# Fitting an antibody to the strands and loops of a lipoyl-binding domain

This site poses a mixed chemical problem: greasy side chains sit among charged residues and exposed backbone, so a binder has to cover nonpolar surface without stranding polar groups away from water. The target is a lipoyl-binding domain-containing protein from the Bacteroidota/Chlorobiota group, and the binder is an antibody Fv. All structures and binding effects here are computed, not measured.

Target sequence: MLEKDKTLRNFTIGGIYYKTSLTNKFKNREPYEEPNTNLVKAFIPGTIVEIKVKHGQKVLEGEPLLLLEAMKMRNIIIAPKDARIKKLWVKVNDLVSRNQLLIELY

Starting Fv: VH: QVQLVQSGAEVKKPGSSVKVSCKASGYTGRAYSISWVRQAPGQGLEYLGYILIQADFSNYNDKFKGRVTITADKSTSTAYMELSSLRSEDTAVYYCARGRYYYDYSPADVWGQGTMVTVSS VL: DVVMTQSPLSLPVTLGQPASISCRSSQSDDDSDLISFLYWFQQRPGQSPRRLIYKTSNRDSGVPDRFSGSGSGTDFTLKISRVEAEDVGVYYCMQSLLYRATFGQGTKLEIK

Predicted complex (target, then binder):
Amino acid sequence: MLEKDKTLRNFTIGGIYYKTSLTNKFKNREPYEEPNTNLVKAFIPGTIVEIKVKHGQKVLEGEPLLLLEAMKMRNIIIAPKDARIKKLWVKVNDLVSRNQLLIELY
Amino acid sequence: QVQLVQSGAEVKKPGSSVKVSCKASGYTGRAYSISWVRQAPGQGLEYLGYILIQADFSNYNDKFKGRVTITADKSTSTAYMELSSLRSEDTAVYYCARGRYYYDYSPADVWGQGTMVTVSS
Amino acid sequence: DVVMTQSPLSLPVTLGQPASISCRSSQSDDDSDLISFLYWFQQRPGQSPRRLIYKTSNRDSGVPDRFSGSGSGTDFTLKISRVEAEDVGVYYCMQSLLYRATFGQGTKLEIK
Repeated sequence: MLEKDKTLRNFTIGGIYYKTSLTNKFKNREPYEEPNTNLVKAFIPGTIVEIKVKHGQKVLEGEPLLLLEAMKMRNIIIAPKDARIKKLWVKVNDLVSRNQLLIELY
Repeated sequence: QVQLVQSGAEVKKPGSSVKVSCKASGYTGRAYSISWVRQAPGQGLEYLGYILIQADFSNYNDKFKGRVTITADKSTSTAYMELSSLRSEDTAVYYCARGRYYYDYSPADVWGQGTMVTVSS
Repeated sequence: DVVMTQSPLSLPVTLGQPASISCRSSQSDDDSDLISFLYWFQQRPGQSPRRLIYKTSNRDSGVPDRFSGSGSGTDFTLKISRVEAEDVGVYYCMQSLLYRATFGQGTKLEIK
């Protein structure tokens, strides 16, 4: 994951960009959202093979969360930051789509 | 200014093993991988596998599965690649390379200096 | 397994002229999001590889703007608008899905 490049390009204080060519008063406000570090999503479609964490568990940046099988290979999804597990949105054997929410952090 | 510094050149006999180290220095965060890539003399680049150091999770190119082991020492930010049952065709420069992992993967943005491994009788 | 095929394998170029290197992936369209995972590397003689382009068209920091990448589907191109002497070396495309990588065979760029 392009932590520095992606985060620096899309990240602002508060995590929201506004796309505007004019004032917010005269244009539809359309927030560009920085990646929400509390929402762990699938990078690629695949099947959940193993979940390594449970509700309430403390995790550190880089620690394993789950295994996703894609393209005949197992891929590990890791914690993007120090956090706790708020909710597991998936179970083992679930087929997930690209960008599908897998785990919510707090 | 991340740097990857690899261990020195090695000369090995067929059938033996080699273990190459790759130490990361400078700021790297904890969500990164170390990949291993080799290059036989006059040849292209060939991927061997990777490790996510903090997760202690490794994967290997199927071609090398069973002969390559990639490990890490979190406390020293050092990855290791061990190749067993060496053959003359394993003679190559072995590189380590960093991948960043944070929402989106950025492979091989920093490379080590390379380690020449020569396998000869 | 994905196979990355580069063309040409040898590329002699007159100094100051453009150069173009093609890279083709064997990956089927069923996994069509692979375009975001294509990268280009330069290896100067006697040196480690250096990343030039990430995710098809984005130049890394410090890479001259004469280098550009493009492509979609299975076909990708690296262009150098005006070749300089420092551009001599071997160029590799790489397809990377998450943490896995497959390199093309390399294209050796030389000044005629």

Binder residues are tagged HC (heavy chain) or LC (light chain), and untagged residues belong to the target. Numbering runs sequentially along each chain rather than following an antibody scheme.

## 1. HC Q54G/HC D104I/LC R100L

According to the structural model, this candidate binds less well than the starting design. Before the swaps, HC Gln54 in CDR-H2 rests against Gly62, HC Asp104 in CDR-H3 grazes Phe43, and LC Arg100 in CDR-L3 lies against Met73. The variant cannot be placed reliably, so its contacts are unknown and no single swap can be blamed.

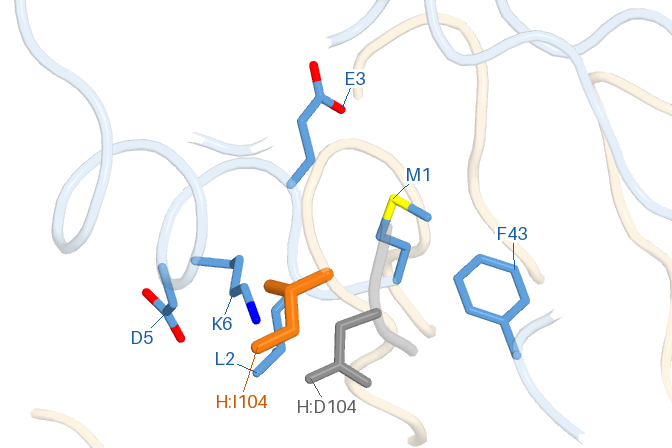
HC D104I overlaid on the earlier pose near Phe43, with the old side chain gray, the new one orange and target residues blue. Throughout, dashed lines are the polar contacts of just the one model drawn; the text counts only contacts that most of the models share.

## 2. HC Q54N/HC F57I

This pair probably makes a much worse binder. HC Phe57 in CDR-H2 covers Leu67 and Ile76, a hydrophobic patch on the strands. Isoleucine is greasy but lacks the ring's flat reach, while asparagine shortens the side chain beside Gly62. Either could matter, and there is no dependable pose to check.

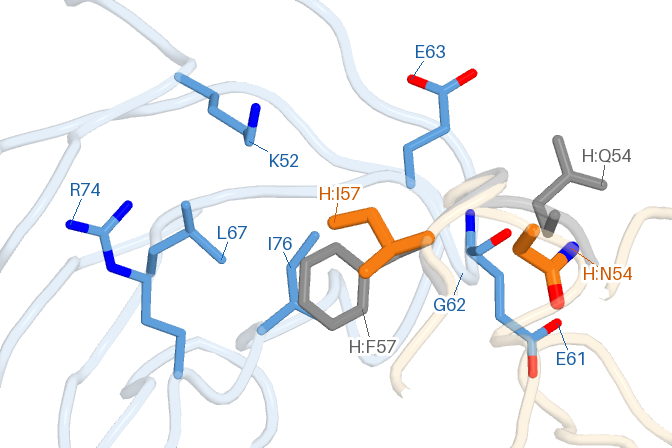
HC F57I and HC Q54N overlaid on the earlier pose, with Gly62, Leu67 and Ile76.

## 3. HC Y103T/HC D104L/LC Q27V

The modeled complex suggests that these swaps leave binding about unchanged. As the pose shifts, HC position 103 trades Pro35 and Thr37 for Leu8 and Phe11, and HC Leu104 meets Phe43 more fully than aspartate does. LC position 27 lets go of Met71, which LC Leu98 picks up. Gains and losses plausibly cancel, and the start remains the current lead.

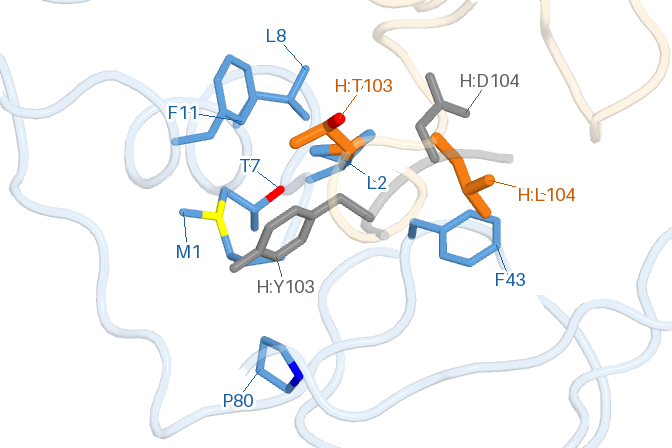
HC Y103T and HC D104L, with Leu8, Phe11 and Phe43.

## 4. HC F57K/LC D31N

Here's what this pair does: it sharply lowers predicted affinity. Lysine would bring a charge to the Leu67 and Ile76 patch, while LC Asp31 in CDR-L1 has only a glancing contact with Met71 to lose. That makes the lost ring the likelier cause, though the new geometry is uncertain.

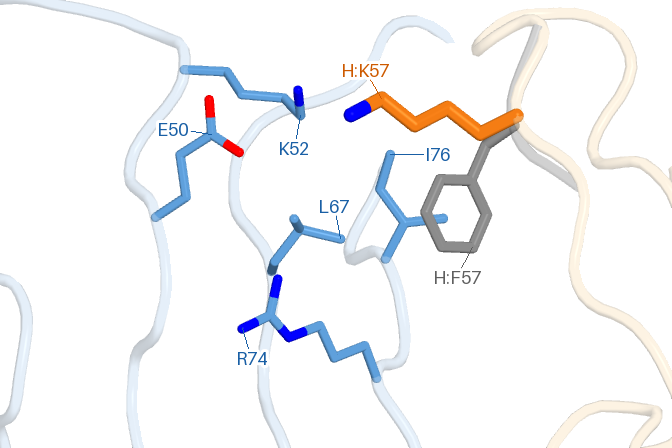
HC F57K overlaid on the earlier pose, with Leu67, Arg74 and Ile76.

## 5. HC R30H/HC Y102L/LC D31Y

According to the model, these swaps greatly decrease binding. In the current lead, HC Arg30 in CDR-H1 hydrogen-bonds to the Glu61 backbone and forms a salt bridge with Asp82, while HC Tyr102 sits on Pro80. Shorter, mostly neutral histidine may miss those polar partners, and leucine gives up a ring against proline. LC Tyr31 adds bulk near Met71. No trustworthy pose separates these possibilities.

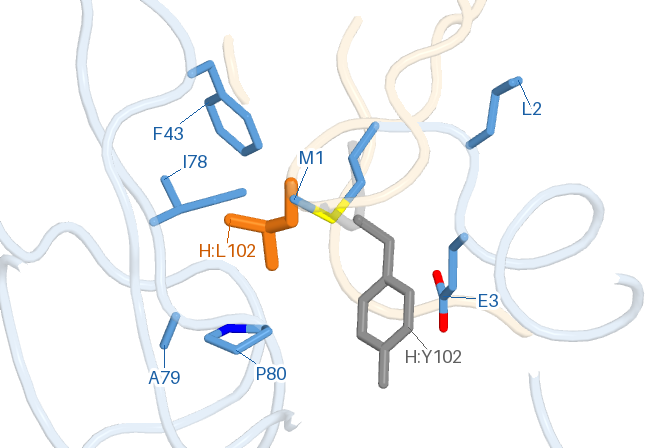
HC Y102L overlaid on the earlier pose, with Ile78, Ala79 and Pro80.

## 6. HC L52V/LC Y99G

This one is probably a better binder. HC Leu52 contacts only Ile76, whereas the smaller valine reaches both Ile76 and Ile78 in a shifted pose. LC position 99 goes from brushing Ile76 to brushing Met73 and Asn75.

Neighbors gain too: HC Phe57 meets Asn75, HC Asn59 meets Met73, and HC Tyr101 meets Ile76. Removing bulk may let the Fv settle against the strands. Both swaps carry forward in the current lead.

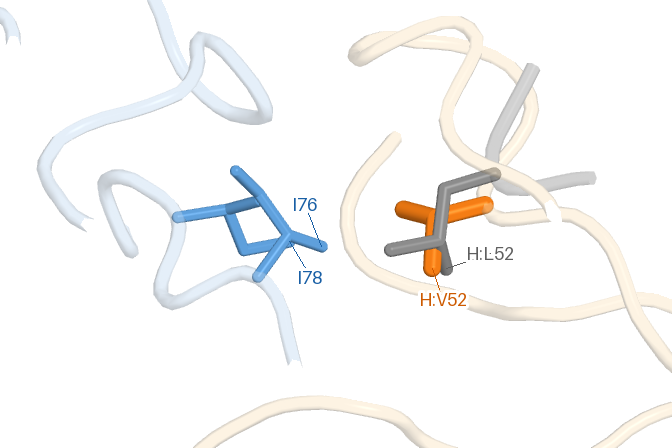
HC L52V beside Ile76 and Ile78.

## 7. HC F57T/LC G99M

Modeling suggests that this pair, versus the current lead, loosens binding severely. HC Phe57 now spans Leu67, Arg74, Asn75 and Ile76, a surface that small, polar threonine is unlikely to cover. Methionine also restores bulk near Met73 and Asn75. Without a credible pose, both explanations remain inferences.

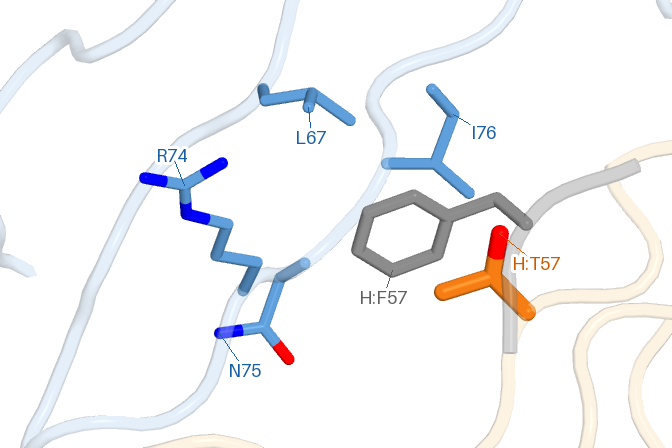
HC F57T with Leu67, Arg74, Asn75 and Ile76.

## 8. HC F57M/HC N59H

Here's the expected effect: affinity falls a long way. Methionine substitutes a flexible chain for the rigid ring. Histidine may disturb the fit of HC Asn59, which touches Met73 and hydrogen-bonds to the Arg74 backbone. The model leaves the new contacts unresolved.

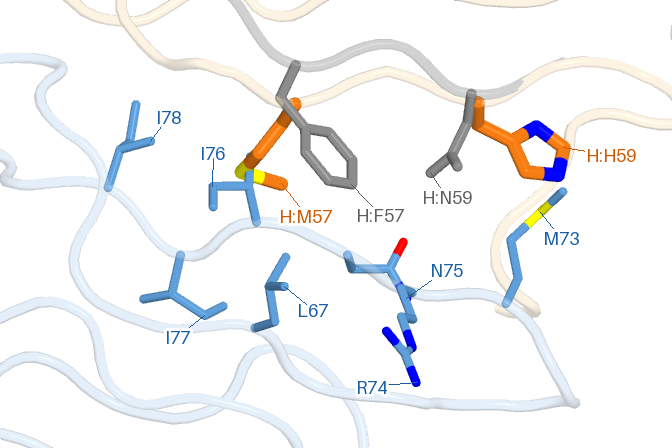
HC F57M and HC N59H overlaid on the earlier pose, with Leu67, Met73, Arg74 and Ile76.

## 9. HC V52L/LC D30L/LC D31L

According to the structural model, this candidate decreases binding. The restored HC Leu52 keeps Ile78 but loses Ile76, and HC Tyr102 loses a hydrogen bond to the Leu39 backbone. LC position 30 has no stable contact either way, and LC position 31 gives up a faint one with Pro45. Leucine may fit the isoleucine pair less neatly than valine.

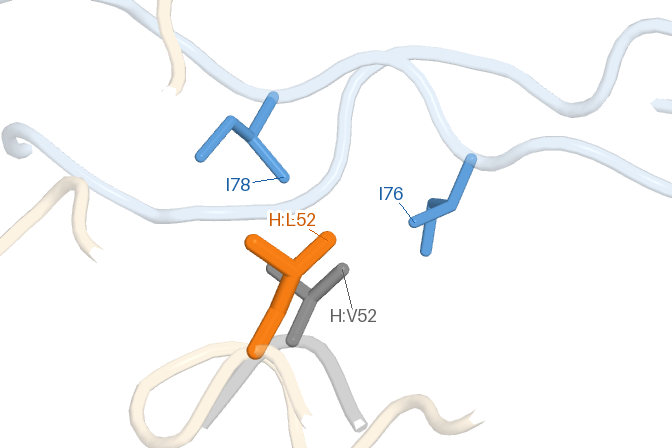
HC V52L beside Ile76 and Ile78.

## 10. HC A55E/LC L98Q

Mark this as probably a far worse binder. In the current lead, HC Ala55 nestles against Pro64 and LC Leu98 against Asn75. Both swaps put polar groups where nonpolar side chains make contact, so desolvation costs are plausible, as is crowding by glutamate. The complex is too uncertain to say more.

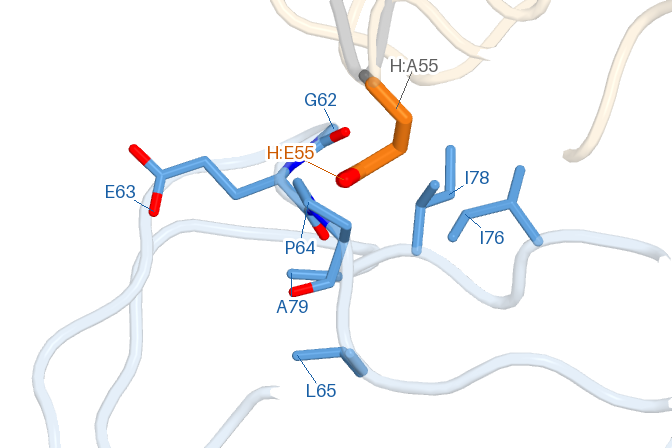
HC A55E overlaid on the earlier pose, with Gly62, Glu63 and Pro64.

## 11. HC V52L/LC D31L

The modeled complex suggests that this pair loosens binding. The pose moves, HC Leu52 only skims the isoleucines that valine holds, and LC position 31 grazes Met71 instead of Pro45. The HC Tyr102 bond to Leu39 disappears again. The drop therefore does not require LC D30L, although these two swaps remain confounded.

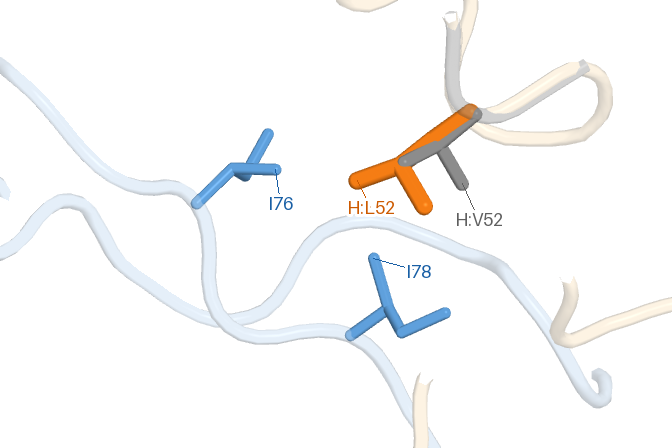
HC V52L with Ile76 and Ile78, the old binder overlaid on the new pose.

## 12. HC Y105P/LC D30L

Here's what these swaps do: they raise predicted affinity. HC Tyr105 has no lasting contact, but proline lies against Phe43 in a shifted pose. Its ring suits an aromatic face and may stiffen CDR-H3. LC position 30 still makes no stable contact, though an indirect contribution is possible.

The HC Tyr102 bond to Leu39 is lost here too, so it appears dispensable. Both swaps join the current lead.

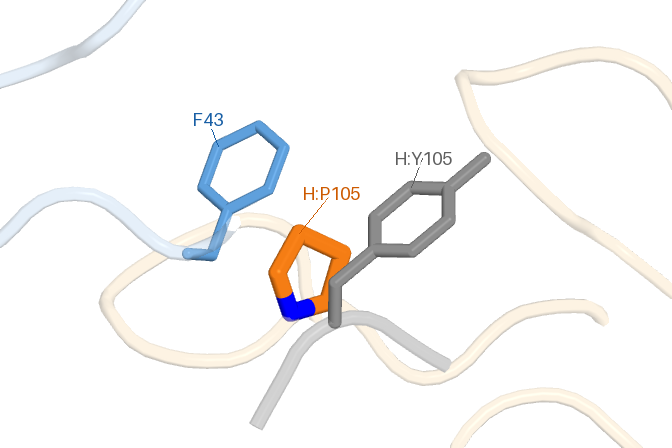
HC Y105P beside Phe43.

## 13. HC Q54Y/HC S106D/LC N58W

According to the structural model, this trio increases binding. HC Tyr54 keeps glutamine's contact with Gly62, where a flat ring could suit the exposed backbone. Neither HC position 106 nor LC position 58, in CDR-L2, engages the target consistently before or after, so direct contacts explain little.

The benefit may come from a pose shift that lets HC Tyr102 and the HC Ala31 backbone hydrogen-bond to Glu61. All three swaps carry forward.

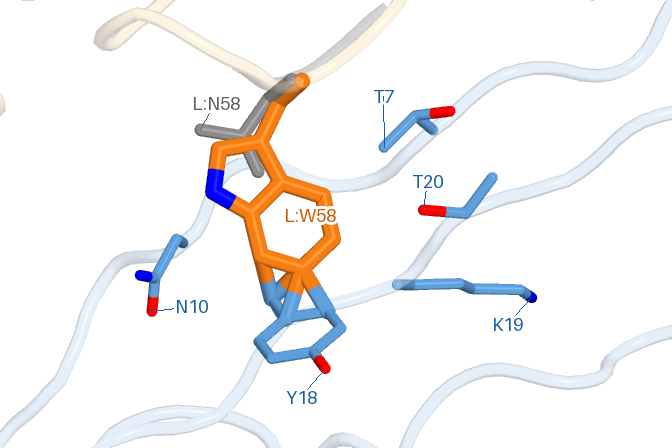
LC N58W with Asn10, Tyr18 and Lys19, the old binder overlaid on the new pose.

## 14. HC F57L/HC Y102R/HC Y103F

This candidate is probably a much weaker binder. HC Leu57 retains only Ile76 from the ring's broad footprint. HC Arg102 stays on Pro80, gaining a hydrogen bond to its backbone and a salt bridge with Glu34, but abandons Glu61. HC Phe103 loses Asn36 and tyrosine's hydrogen bond to the Thr37 backbone.

The shifted pose also breaks the HC Ala31 bond to Glu61 and separates HC Val52 from Ile78. The new polar contacts apparently cannot compensate.

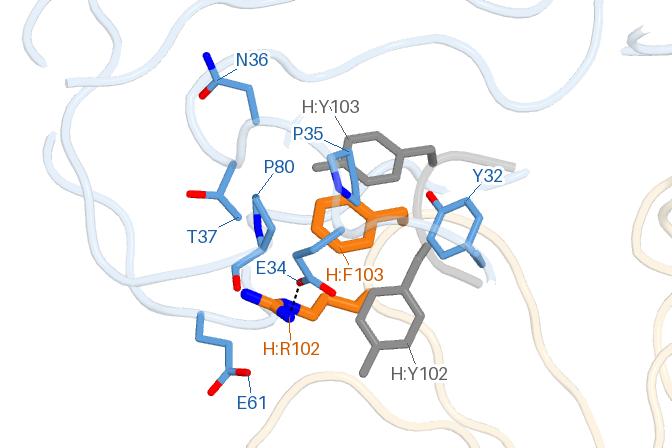
HC Y103F and HC Y102R, with Glu34, Thr37, Glu61 and Pro80.

## 15. HC D104F/HC P105Y/LC L98Q

The modeled complex suggests that these swaps greatly loosen binding versus the current lead. HC Phe104 contacts Phe43, but so does the aspartate it replaces, and HC Tyr105 hardly reaches that ring. LC Gln98 keeps Met71 but loses Ile44, plausibly a better partner for leucine.

As the pose moves, HC Ala31 and HC Tyr102 lose their bonds to Glu61, and HC Phe57 leaves Asn75. The cost may be spread across the interface.

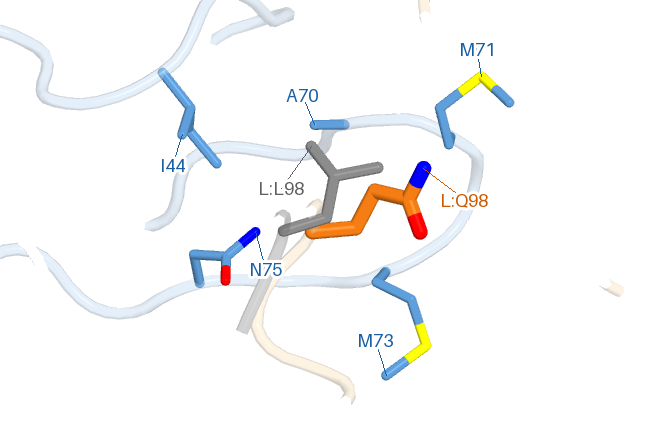
LC L98Q with Ile44, Met71 and Asn75.

## What this target wants from a binder

Candidate 13 is the best overall and is predicted to bind far better than the start, with a confidently modeled interface. It carries HC L52V/Q54Y/Y105P/S106D and LC D30L/N58W/Y99G.

Final Fv: VH: QVQLVQSGAEVKKPGSSVKVSCKASGYTGRAYSISWVRQAPGQGLEYLGYIVIYADFSNYNDKFKGRVTITADKSTSTAYMELSSLRSEDTAVYYCARGRYYYDPDPADVWGQGTMVTVSS VL: DVVMTQSPLSLPVTLGQPASISCRSSQSDLDSDLISFLYWFQQRPGQSPRRLIYKTSWRDSGVPDRFSGSGSGTDFTLKISRVEAEDVGVYYCMQSLLGRATFGQGTKLEIK

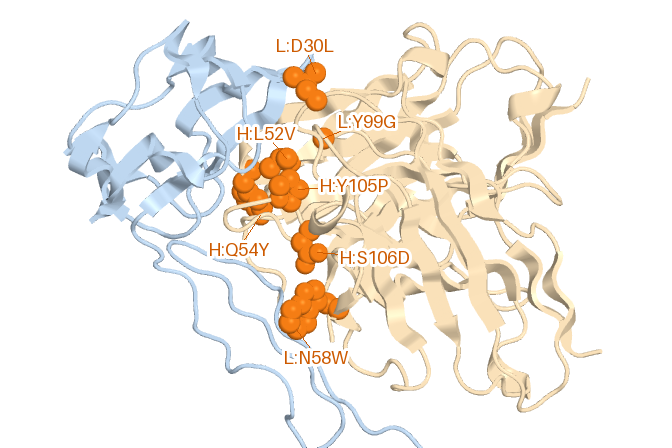
The final complex, with the target pale blue, the binder pale orange and side chains that differ from the start as orange spheres.

Every candidate combines swaps, so preferences at single positions are inferred. On the strands, the predictions favor a broad aromatic at HC 57 over Leu67 and Ile76, with HC Tyr101 covering Ile76 and Ile78. They also favor compact residues nearby: valine at HC 52, alanine at HC 55 and glycine at LC 99.

On the loops, they favor proline at HC 105 against Phe43, leucine at LC 98 against Ile44 and Met71, and tyrosine at HC 54 against Gly62. Tyrosines at HC 102 and HC 103 combine proline packing with hydrogen bonds to Glu61 and Thr37. The final model also retains polar anchors from HC Arg30 to Glu61, HC Asn59 to Arg74 and LC Asp33 to Arg98.

Above all, the predictions argue against giving up HC Phe57: every candidate that replaces it fares far worse, even with another hydrophobic residue. They also disfavor leucine at HC 52, glutamate at HC 55 and glutamine at LC 98.